# Shaping an antibody interface on a snail CARD domain

The target is a CARD domain-containing protein from the freshwater snail Biomphalaria, and the sequence below may be only one domain of it. CARD domains are compact helical bundles that typically mediate protein-protein interactions.

Target sequence: MSGDTKTVEMDKKPKDVMKVSSHSLLECFNLEKRKSLLLQMINSINDCEIEDLIDKLFEKKVIEFHQMFTIKDGIIKKNVSDLIQGIKSESDTLLKALIEVLNEIENGQIVEEILDKNK

The binder is an antibody Fv, a heavy and a light variable domain. Residues are numbered sequentially along each chain.

Starting design: VH: QVQLVQSGAEVKKPGSSVKVSCKASGYHILAYNIHWVRQAPGQGLEWMGVIFPRTSITDYNQRFKGRVTITADESTSTAYMELSSLRSEDTAVYYCARDSLTGPYFRYWGQGTLVTVSS VL: DIVMTQTPLSLSVTPGQPASISCRSSRSLLDEYGEQLLHWYLQKPGQSPQLLIYKASERDIGVPDRFSGSGSGTDFTLKISRVEAEDVGVYYCSQTLELPLTFGQGTKLEIK

Structure prediction before any mutation:
């Protein structure tokens, strides 16, 4: 997707104070729940943020250089969702890296919002 | 048309640094990665490194450990390669090359920059 | 690092005759998506390298159909069905499965 259109949201008072999600809350969930939450986070961010996430996953050495080209090709959100679905173990370094990079996006706001929705 | 135009030839003394530029036109510099490849006289091709211009993430061939720095400047559509602590063995033609959407195979190359290191 | 080995390193061919260049890698270049991550370049005298074949067998735009690439895994071949004078130069294979990217030593093609 080469086109980039930005929409400025209206200023609103926050309904609740957004809290940065901690790794300890995510660690309370089993693998399948963590994957489900990660899928929701991927769907909540824009394609530019997903491209940056892929670069950061490569920097953390949890994906290979050649994989970046395949993941970024086609429907990028679907390709990243497939990567998440392929995680089979709680010890997979890709799982930890995804949580870390997503927690950096928008100062952890995405992580906090998704956790609030899934209480 | 996609074009990569490099800075002119340089003559350098051992122990100094060189910074070669590569100006991209015909596409947006953030859309593709830029690689640097060198060729010593009468020798083959040697990959030096890559920059992901959007995130400024780099990866370097360990043969150059600590001596190569690759940067990009979106505002001038220009990538740079700086090689420090020059030795006579660094005498070579230095190329920039752009990857493609489906992999780092190079359809577009700069014209090359001869760097000569001698006293 | 993946080592790329070309044979022959030099080739002298009568115009109109075929030529064949072999490239071997120290490990398979087949990725998990089914692509052969092997590419071929020609560097004509005094010029930058130019892409000929990507992903083992795909000709780049403008490359004559007398050039063909084949192979899989660790063994790859570039063939020129009828060599022309403009084909003179050094041919390089390259792998892109992993960093650092690596090239073969080159095969110099000359007209006899």
């Amino acid at each position: 997707m080469s086109g980039d259109t930005k929409t400025v949201e209206m200023d609103k008072k926050p309904k609740d104070v957004m809290k940065v999600s901690s790794h300890s809350l995510l660690e309370c969930f089993n693998l399948e729940k963590r994957k489900s939450l990660l899928l929701q986070m991927i769907n909540s961010i824009n394609d530019c943020e997903i491209e940056d996430l892929i670069d950061k996953l490569f920097e953390k050495k949890v994906i290979e250089f050649h994989q970046m080209f395949t993941i970024k090709d086609g429907i990028i959100k679907k390709n990243v969702s497939d990567l998440i679905q392929g995680i089979k173990s709680e010890s997979d370094t890709l799982l930890k890296a995804l949580i870390e990079v997503l927690n950096e996006i928008e100062n952890g706001q995405i992580v906090e919002e998704i956790l609030d929705k899934n209480k | 048309q996609v074009q990569l135009v490099q800075s002119g030839a340089e003559v350098k003394k051992p122990g100094s640094s060189v910074k070669v530029s590569c100006k991209a036109s015909g596409y947006h510099i953030l859309a593709y990665n830029i690689h640097w490849v060198r060729q010593a006289p009468g020798q083959g091709l040697e990959w030096m490194g890559v920059i992901f211009p959007r995130t400024s993430i780099t990866d370097y061939n360990q043969r150059f450990k600590g001596r190569v720095t690759i940067t990009a400047d979106e505002s001038t559509s220009t990538a740079y390669m700086e090689l420090s602590s020059l030795r006579s063995e660094d005498t070579a033609v230095y190329y920039c090359a752009r990857d493609s959407l489906t992999g780092p195979y190079f359809r577009y190359w700069g014209q090359g920059t001869l760097v000569t290191v001698s006293s | 690092d993946i080592v790329m080995t070309q044979t022959p390193l030099s080739l002298s061919v009568t115009p109109g005759q075929p030529a064949s260049i072999s490239c071997r890698s120290s490990r398979s270049l087949l990725d998990e998506y089914g692509e052969q991550l092997l590419h071929w370049y020609l560097q004509k005298p005094g010029q930058s390298p130019q892409l000929l074949i990507y992903k083992a067998s795909e000709r780049d735009i403008g490359v004559p159909d007398r050039f063909s690439g084949s192979g899989s895994g660790t063994d790859f071949t570039l063939k020129i069905s009828r060599v022309e004078a403009e084909d003179v130069g050094v041919y390089y294979c390259s792998q892109t499965l992993e960093l650092p990217l690596t090239f073969g030593q080159g095969t110099k093609l000359e007209i006899k």

All structures here are modelled, and each verdict on binding is a prediction derived from a computed score of the interface, not a measurement.

In the starting model, the antibody sits mostly on helical surface. The heavy chain covers a greasy patch formed by the target's Phe58, Phe65, Met68 and Phe69. Heavy Phe52, in CDR-H2, lies against three of these, while His35 and Pro104 add contacts from CDR-H1 and CDR-H3. Around the patch are charges: heavy Arg54 forms a salt bridge with the target's Asp52, and heavy Asp59 forms one with its Lys61. The light chain covers a more polar edge, where Glu32 hydrogen-bonds to the target's His66 and Gln67, and Tyr33 rests on Gln67 and Thr70.

Each variant below is compared with the parent sequence, meaning the best design so far. A mutation that scores above the parent joins it; otherwise the parent stays as it was.

## CDR-H3, CDR-L1 and CDR-H1

The first variant carries heavy Leu101Lys. Leu101 is in CDR-H3, where it only grazes the target's Phe69. The variant scores above the parent, so Lys101 is carried forward. The new lysine also does no more than graze Phe69, so the contacts do not explain the gain. What can be said is that a greasy side chain with little to hold was exchangeable for a charged one.

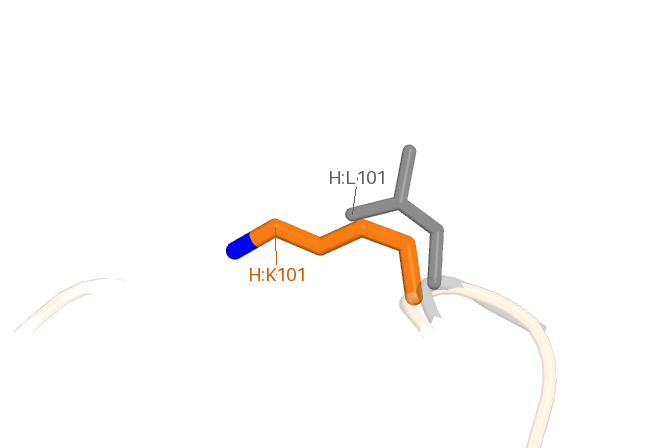
Close-up of heavy Leu101Lys, with the old side chain in gray and the new one in orange; no target residue is close enough to be drawn in blue. Dashes in these pictures mark polar contacts in a single prediction; the text goes by what most predictions agree on, which may be fewer bonds.

Light Leu37Tyr changes CDR-L1, where Leu37 lies against the target's His66. This variant is less likely to bind, by the model, and Leu37 stays. Tyr37 still reaches His66, and light Leu101 gains contact with Phe65, but light Glu32 loses its packing on His66 and Gln67, and Tyr33 its packing on Gln67. The larger ring may crowd its neighbours in the loop.

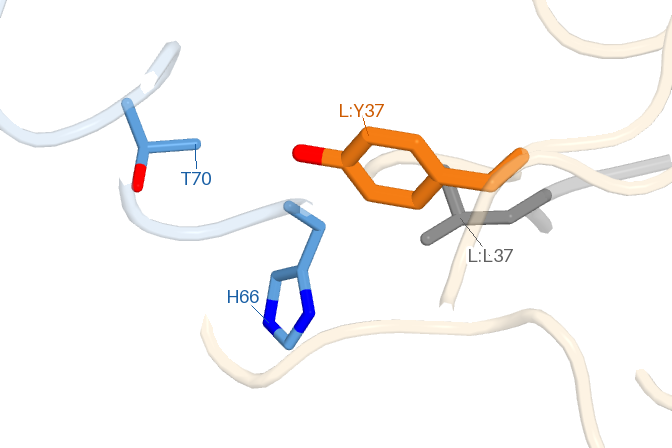
Close-up of light Leu37Tyr, with the old side chain in gray, the new one in orange and the target's His66 and Thr70 in blue.

Heavy Asn33Phe places an aromatic ring in CDR-H1, where Asn33 makes slight contact with the target's Phe69. The mutation is predicted to be strongly deleterious, so Asn33 remains. The model cannot place the new side chain reliably. One plausible reason is size: phenylalanine is much bulkier than asparagine, and the space here may be tight.

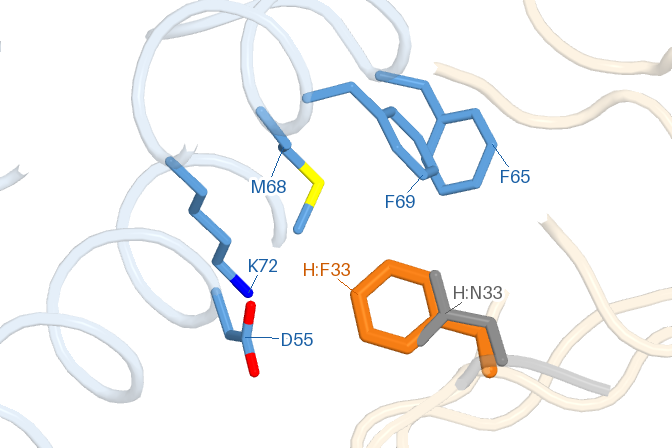
Close-up of heavy Asn33Phe, with the old side chain in gray, the new one in orange and the target's Asp55, Phe65, Met68, Phe69 and Lys72 in blue.

The next variant combines two mutations, heavy Ser100Asn in CDR-H3 and light Glu35Gln in CDR-L1. Ser100 just brushes the target's Phe69, and Glu35 has no lasting contact with the target. Together they are predicted to improve binding, and both enter the parent sequence. Asn100 touches Phe69 as lightly as serine did, while Gln35 hydrogen-bonds to the target's Thr70, and light Leu101 now meets Phe65. A neutral amide may suit this polar spot better than a charged acid, though the pair does not show which mutation matters.

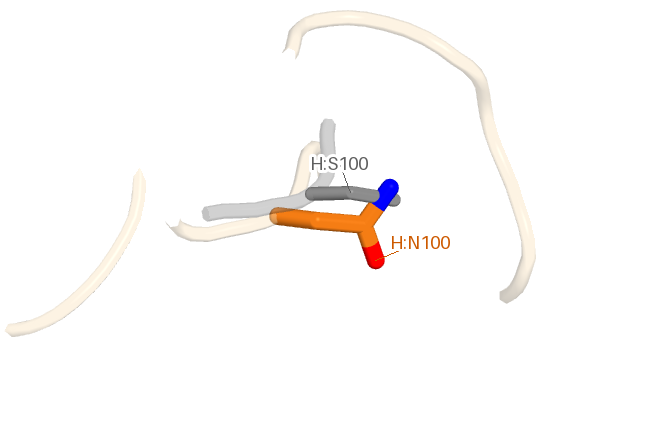
Close-up of heavy Ser100Asn, with the old side chain in gray and the new one in orange; no target residue is close enough to be drawn in blue.

## The centre of CDR-H2

Heavy Phe52Asp acts on the residue that lies against the target's Asp55, Phe58, Phe65 and Met68. The variant scores far below the parent, which keeps Phe52. Asp52 has no dependable position in the model. A likely reason is that aspartate is a poor partner for a greasy patch, and its negative charge would also sit near the target's Asp55.

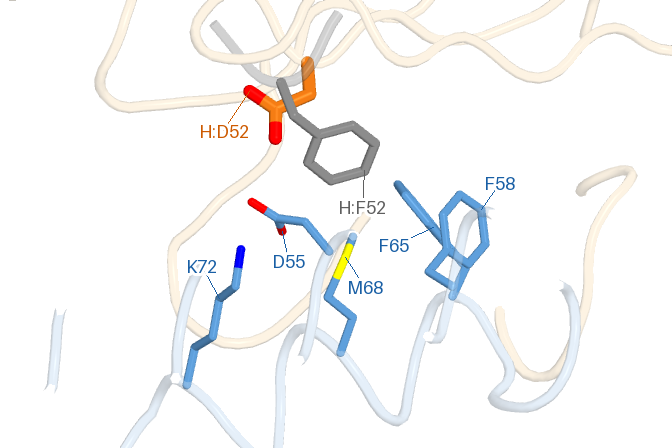
Close-up of heavy Phe52Asp, with the old side chain in gray, the new one in orange and the target's Asp55, Phe58, Phe65, Met68 and Lys72 in blue.

Another variant pairs heavy Phe52Gly with light Gln35Asn. The first removes the whole ring from the greasy patch; the second shortens the side chain that hydrogen-bonds to the target's Thr70. Binding is predicted to be greatly impaired, and neither mutation is kept. Neither new residue is placed with confidence. Loss of greasy surface at heavy 52 is a reasonable suspect, but the two effects cannot be separated.

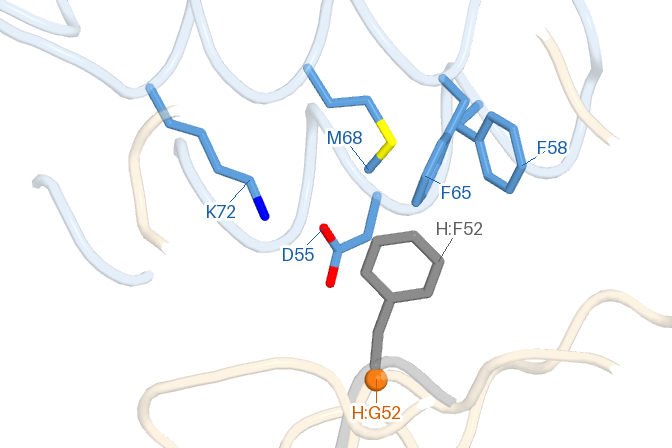
Close-up of heavy Phe52Gly laid onto the earlier design's pose, with the old residue in gray, the new one in orange and the target's Asp55, Phe58, Phe65, Met68 and Lys72 in blue.

## CDR-L3 and the glycine of CDR-H3

Light Thr96Val alters CDR-L3, where Thr96 grazes the target's His66. The mutation is predicted to be neutral, and the parent keeps threonine. Val96 makes similarly slight contact with His66 and Phe65. The two side chains are close in size, and with so little contact, the loss of a hydroxyl may simply matter little.

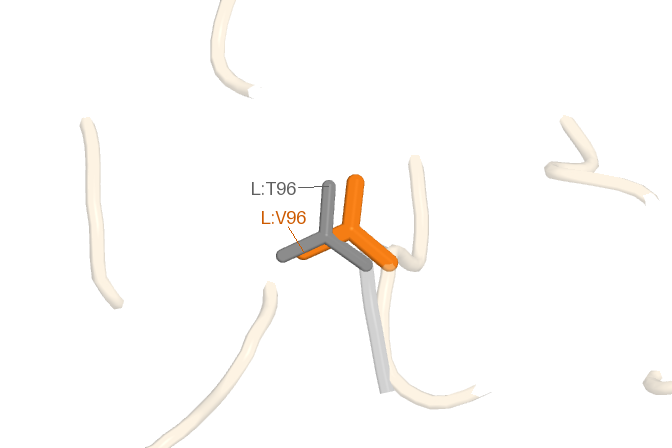
Close-up of light Thr96Val, with the old side chain in gray and the new one in orange; no target residue is close enough to be drawn in blue.

Heavy Gly103Met gives a long side chain to a CDR-H3 glycine that lightly touches the target's Phe69. By the model, this variant is less likely to bind than the parent, and Gly103 stays. Met103 gains no real hold on Phe69. Nearby, heavy Thr102 picks up contact with the target's Asp73, while light Glu32 loses its packing on Gln67. The added bulk may shift the loop without earning contact of its own.

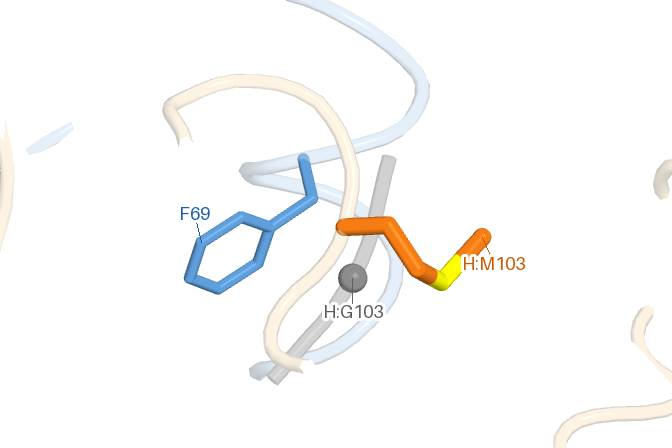
Close-up of heavy Gly103Met, with the old residue in gray, the new one in orange and the target's Phe69 in blue.

## CDR-H2 beside the greasy patch, and CDR-H1 with CDR-L3

Heavy Val50Tyr enlarges a CDR-H2 residue that barely reaches the target's Phe65. It scores far below the parent, so Val50 is retained. Tyr50 does lie against Phe58 and Phe65, yet heavy Phe52 loses its contacts with Phe58, Phe65 and Met68. The larger ring probably takes space that Phe52 was using, so one aromatic contact replaces another.

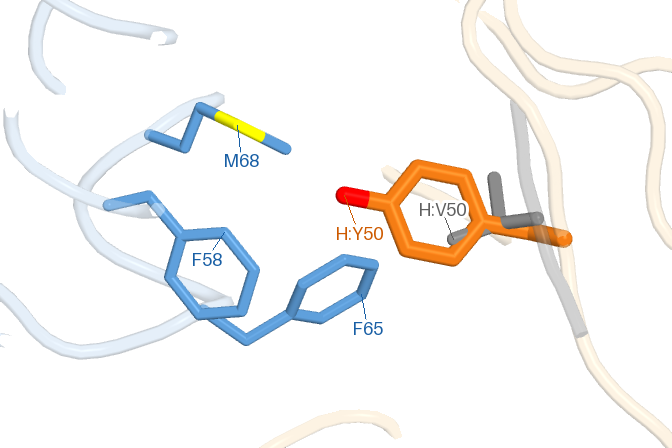
Close-up of heavy Val50Tyr, with the old side chain in gray, the new one in orange and the target's Phe58, Phe65 and Met68 in blue.

Heavy Asn33Asp and light Leu97Phe come together in the next variant. Asn33 grazes the target's Phe69; Leu97 packs against His66 and hydrogen-bonds to it through its own backbone. The pair scores below the parent, and both mutations are dropped. Asp33 still only grazes Phe69. Phe97 keeps its packing on His66, but the backbone hydrogen bond is gone. Contacts from heavy His35 to Phe65, heavy Asp99 to Phe69 and light Asp31 to His66 also disappear. An added charge on one side and added bulk on the other could each contribute.

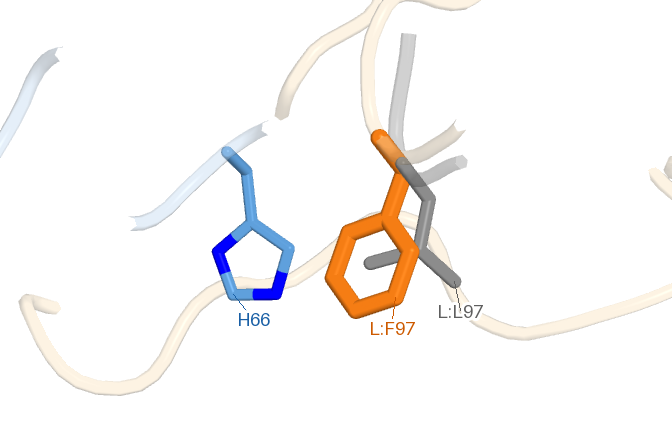
Close-up of light Leu97Phe, with the old side chain in gray, the new one in orange and the target's His66 in blue.

## CDR-H3 and the edge of CDR-H2

Heavy Gly103Pro puts the most rigid residue where the most flexible one stood, next to the target's Phe69. The mutation is predicted to be strongly deleterious, and glycine remains. Pro103 holds no lasting contact. Heavy Thr102 gains a hydrogen bond to the backbone of Phe69, but light Asp31 and Glu32 lose their packing on His66, and Glu32 its hydrogen bond to Gln67. Proline may force the loop into a less suitable shape.

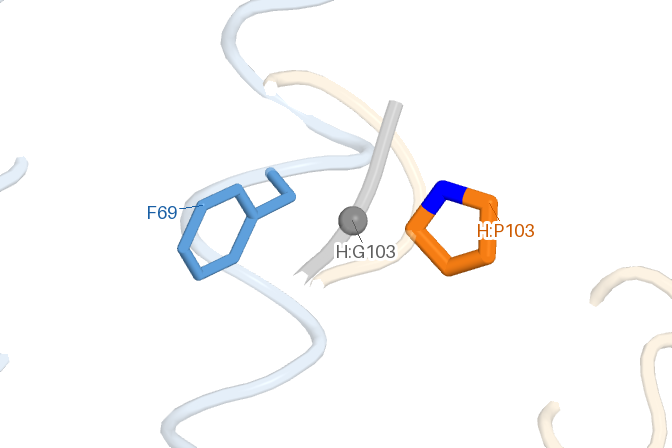
Close-up of heavy Gly103Pro, with the old residue in gray, the new one in orange and the target's Phe69 in blue.

Two positively charged residues arrive at once in heavy Thr55Lys and heavy Pro104Arg. Thr55 packs on the target's Asp52 and Asp55 and hydrogen-bonds to Asp55, while Pro104 lies against Phe65 and Phe69. The variant is far less likely to bind, by the model, and the parent is unchanged. Neither new side chain can be placed reliably. Lysine near two acids might look attractive on charge alone, but arginine is a large, charged substitute for proline on a greasy surface. The pair leaves their shares unresolved.

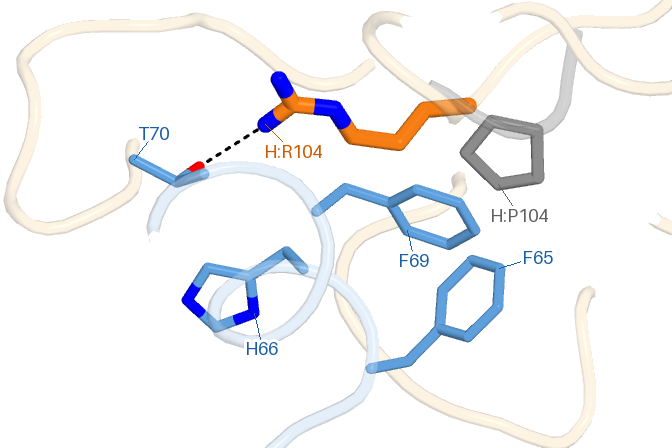
Close-up of heavy Pro104Arg, with the old side chain in gray, the new one in orange and the target's Phe65, His66, Phe69 and Thr70 in blue.

## CDR-H2, CDR-H3 and CDR-H1

Heavy Phe52Leu exchanges the ring over the target's Asp55, Phe58, Phe65 and Met68 for a smaller, still greasy side chain. It is predicted to be beneficial, and Leu52 joins the parent sequence. Leu52 keeps Asp55, Phe58 and Met68 but gives up Phe65, which heavy Val50 now contacts, while heavy Ile57 gains Phe58. On the light chain, Gln35 loses its hydrogen bond to Thr70, and Leu97 and Leu101 lose packing. The smaller side chain may let its heavy-chain neighbours share the patch.

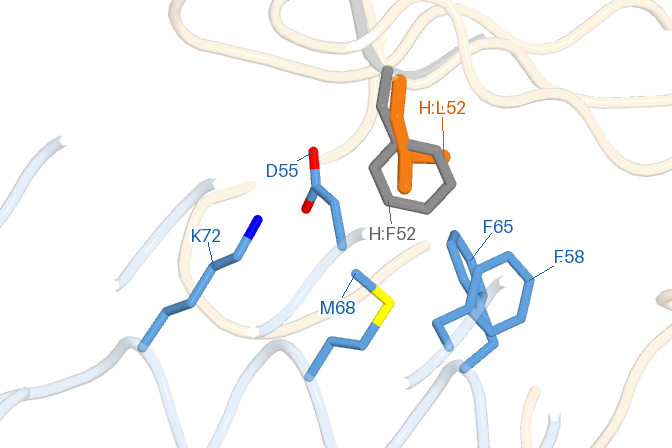
Close-up of heavy Phe52Leu, with the old side chain in gray, the new one in orange and the target's Asp55, Phe58, Phe65, Met68 and Lys72 in blue.

Heavy Gly103Leu again adds a side chain at the glycine that grazes the target's Phe69. This variant scores below the parent, so Gly103 stays. Leu103 touches Phe69 no more firmly than glycine does. A greasy side chain facing an aromatic one sounds promising, but the loop may need glycine's small size or flexibility more.

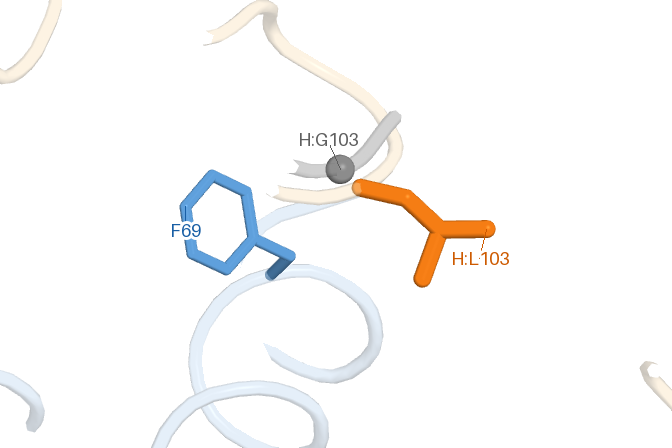
Close-up of heavy Gly103Leu, with the old residue in gray, the new one in orange and the target's Phe69 in blue.

Heavy Leu52Asn and heavy Asn100Gln are tried together. Leu52 packs on the target's Asp55, Phe58 and Met68; Asn100 only grazes Phe69. The pair is predicted to impair binding, and neither mutation is kept. Asn52 hydrogen-bonds to Asp55 but no longer packs on the greasy residues, and Gln100 still just grazes Phe69. Heavy Arg54 gains a salt bridge with Asp55 yet comes close to the like-charged Lys72, while Thr55 loses its hydrogen bond to Asp55. Polar gains may not repay the lost greasy contact, although two mutations changed at once.

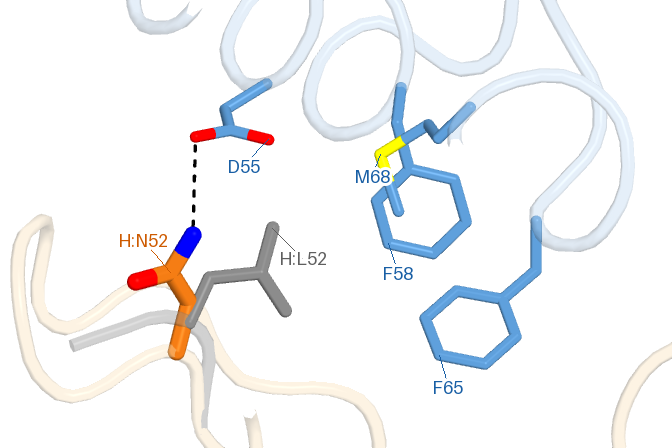
Close-up of heavy Leu52Asn, with the old side chain in gray, the new one in orange and the target's Asp55, Phe58, Phe65 and Met68 in blue.

Heavy Asn100Ser restores the starting residue at a position that brushes the target's Phe69. The model sees essentially no difference, and Asn100 stays. Ser100 touches Phe69 just as lightly. Both side chains are small and polar, which may be why they are interchangeable here.

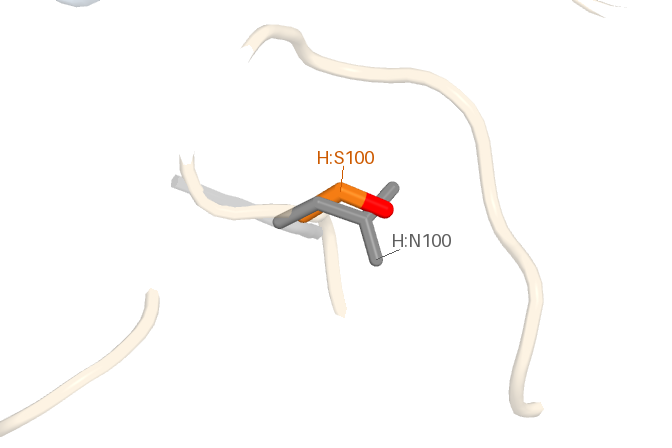
Close-up of heavy Asn100Ser, with the old side chain in gray and the new one in orange; no target residue is close enough to be drawn in blue.

Heavy Asn33Leu comes with heavy Lys101Tyr. Asn33 lightly touches the target's Phe65 and Phe69, and Lys101 grazes Phe69. Together they score far below the parent, which keeps both residues. Leu33 does pack on Phe65, while Tyr101 merely grazes Phe69. The extra greasy contact evidently does not compensate; bulk at position 33 may again be a problem, but the change at 101 could share the blame.

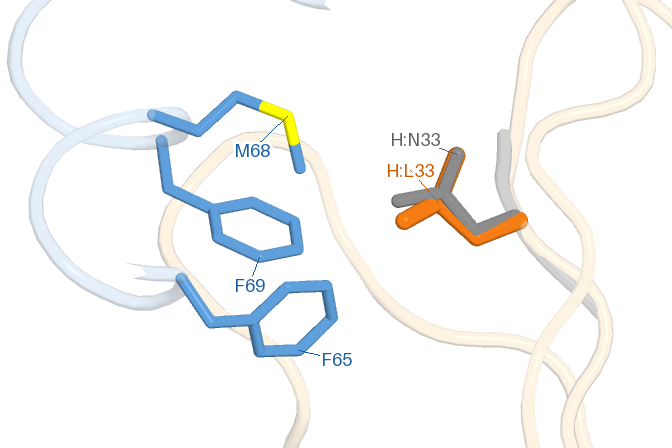
Close-up of heavy Asn33Leu, with the old side chain in gray, the new one in orange and the target's Phe65, Met68 and Phe69 in blue.

The best design overall is therefore the parent sequence with four mutations: heavy Phe52Leu, Ser100Asn and Leu101Lys, and light Glu35Gln. It is predicted to bind far better than the starting design.

Final design: VH: QVQLVQSGAEVKKPGSSVKVSCKASGYHILAYNIHWVRQAPGQGLEWMGVILPRTSITDYNQRFKGRVTITADESTSTAYMELSSLRSEDTAVYYCARDNKTGPYFRYWGQGTLVTVSS VL: DIVMTQTPLSLSVTPGQPASISCRSSRSLLDEYGQQLLHWYLQKPGQSPQLLIYKASERDIGVPDRFSGSGSGTDFTLKISRVEAEDVGVYYCSQTLELPLTFGQGTKLEIK

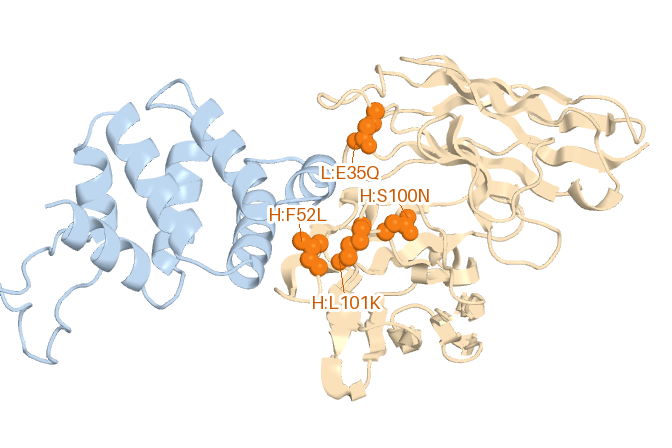
The whole final complex, with the target in pale blue, the binder in pale orange and the side chains that differ from the start as orange spheres.

## What this target wants from a binder

The predictions favor a greasy centre on the target's Phe58, Phe65, Met68 and Phe69. Heavy 52 is the clearest lesson: leucine scores above phenylalanine, and aspartate fails badly. Glycine and asparagine also did poorly there, though each came with a second mutation. Heavy Val50 should stay modest in size, since tyrosine displaced its neighbour.

Heavy 103 favors glycine: methionine, leucine and proline all scored lower, proline by the most. Heavy 33 favors asparagine. Phenylalanine alone was strongly unfavorable, while the aspartate and leucine results are clouded by partner mutations.

Around the centre, the model relies on matched polar groups: heavy Arg54 with the target's Asp52, heavy Thr55 with Asp55, and heavy Asp59 with Lys61. Arg54 and Asp59 were never varied, so their value is inferred from contacts alone. Positive charge at heavy 55 and 104 is best avoided as a pair.

On the light chain, Glu32 and the backbone of Leu97 meet His66, and Glu32 also meets Gln67. Leucine is favored over tyrosine at light 37. Glutamine at light 35 arrived in a favorable pair, but its hydrogen bond is absent from the final model, so its role remains uncertain. Light 96 and heavy 100 tolerate small changes, and lysine is favored over leucine at heavy 101 for reasons the contacts do not reveal.

The broad advice is to fill the greasy patch without crowding it, keep the charges around it paired, and judge a new contact by what its neighbours lose.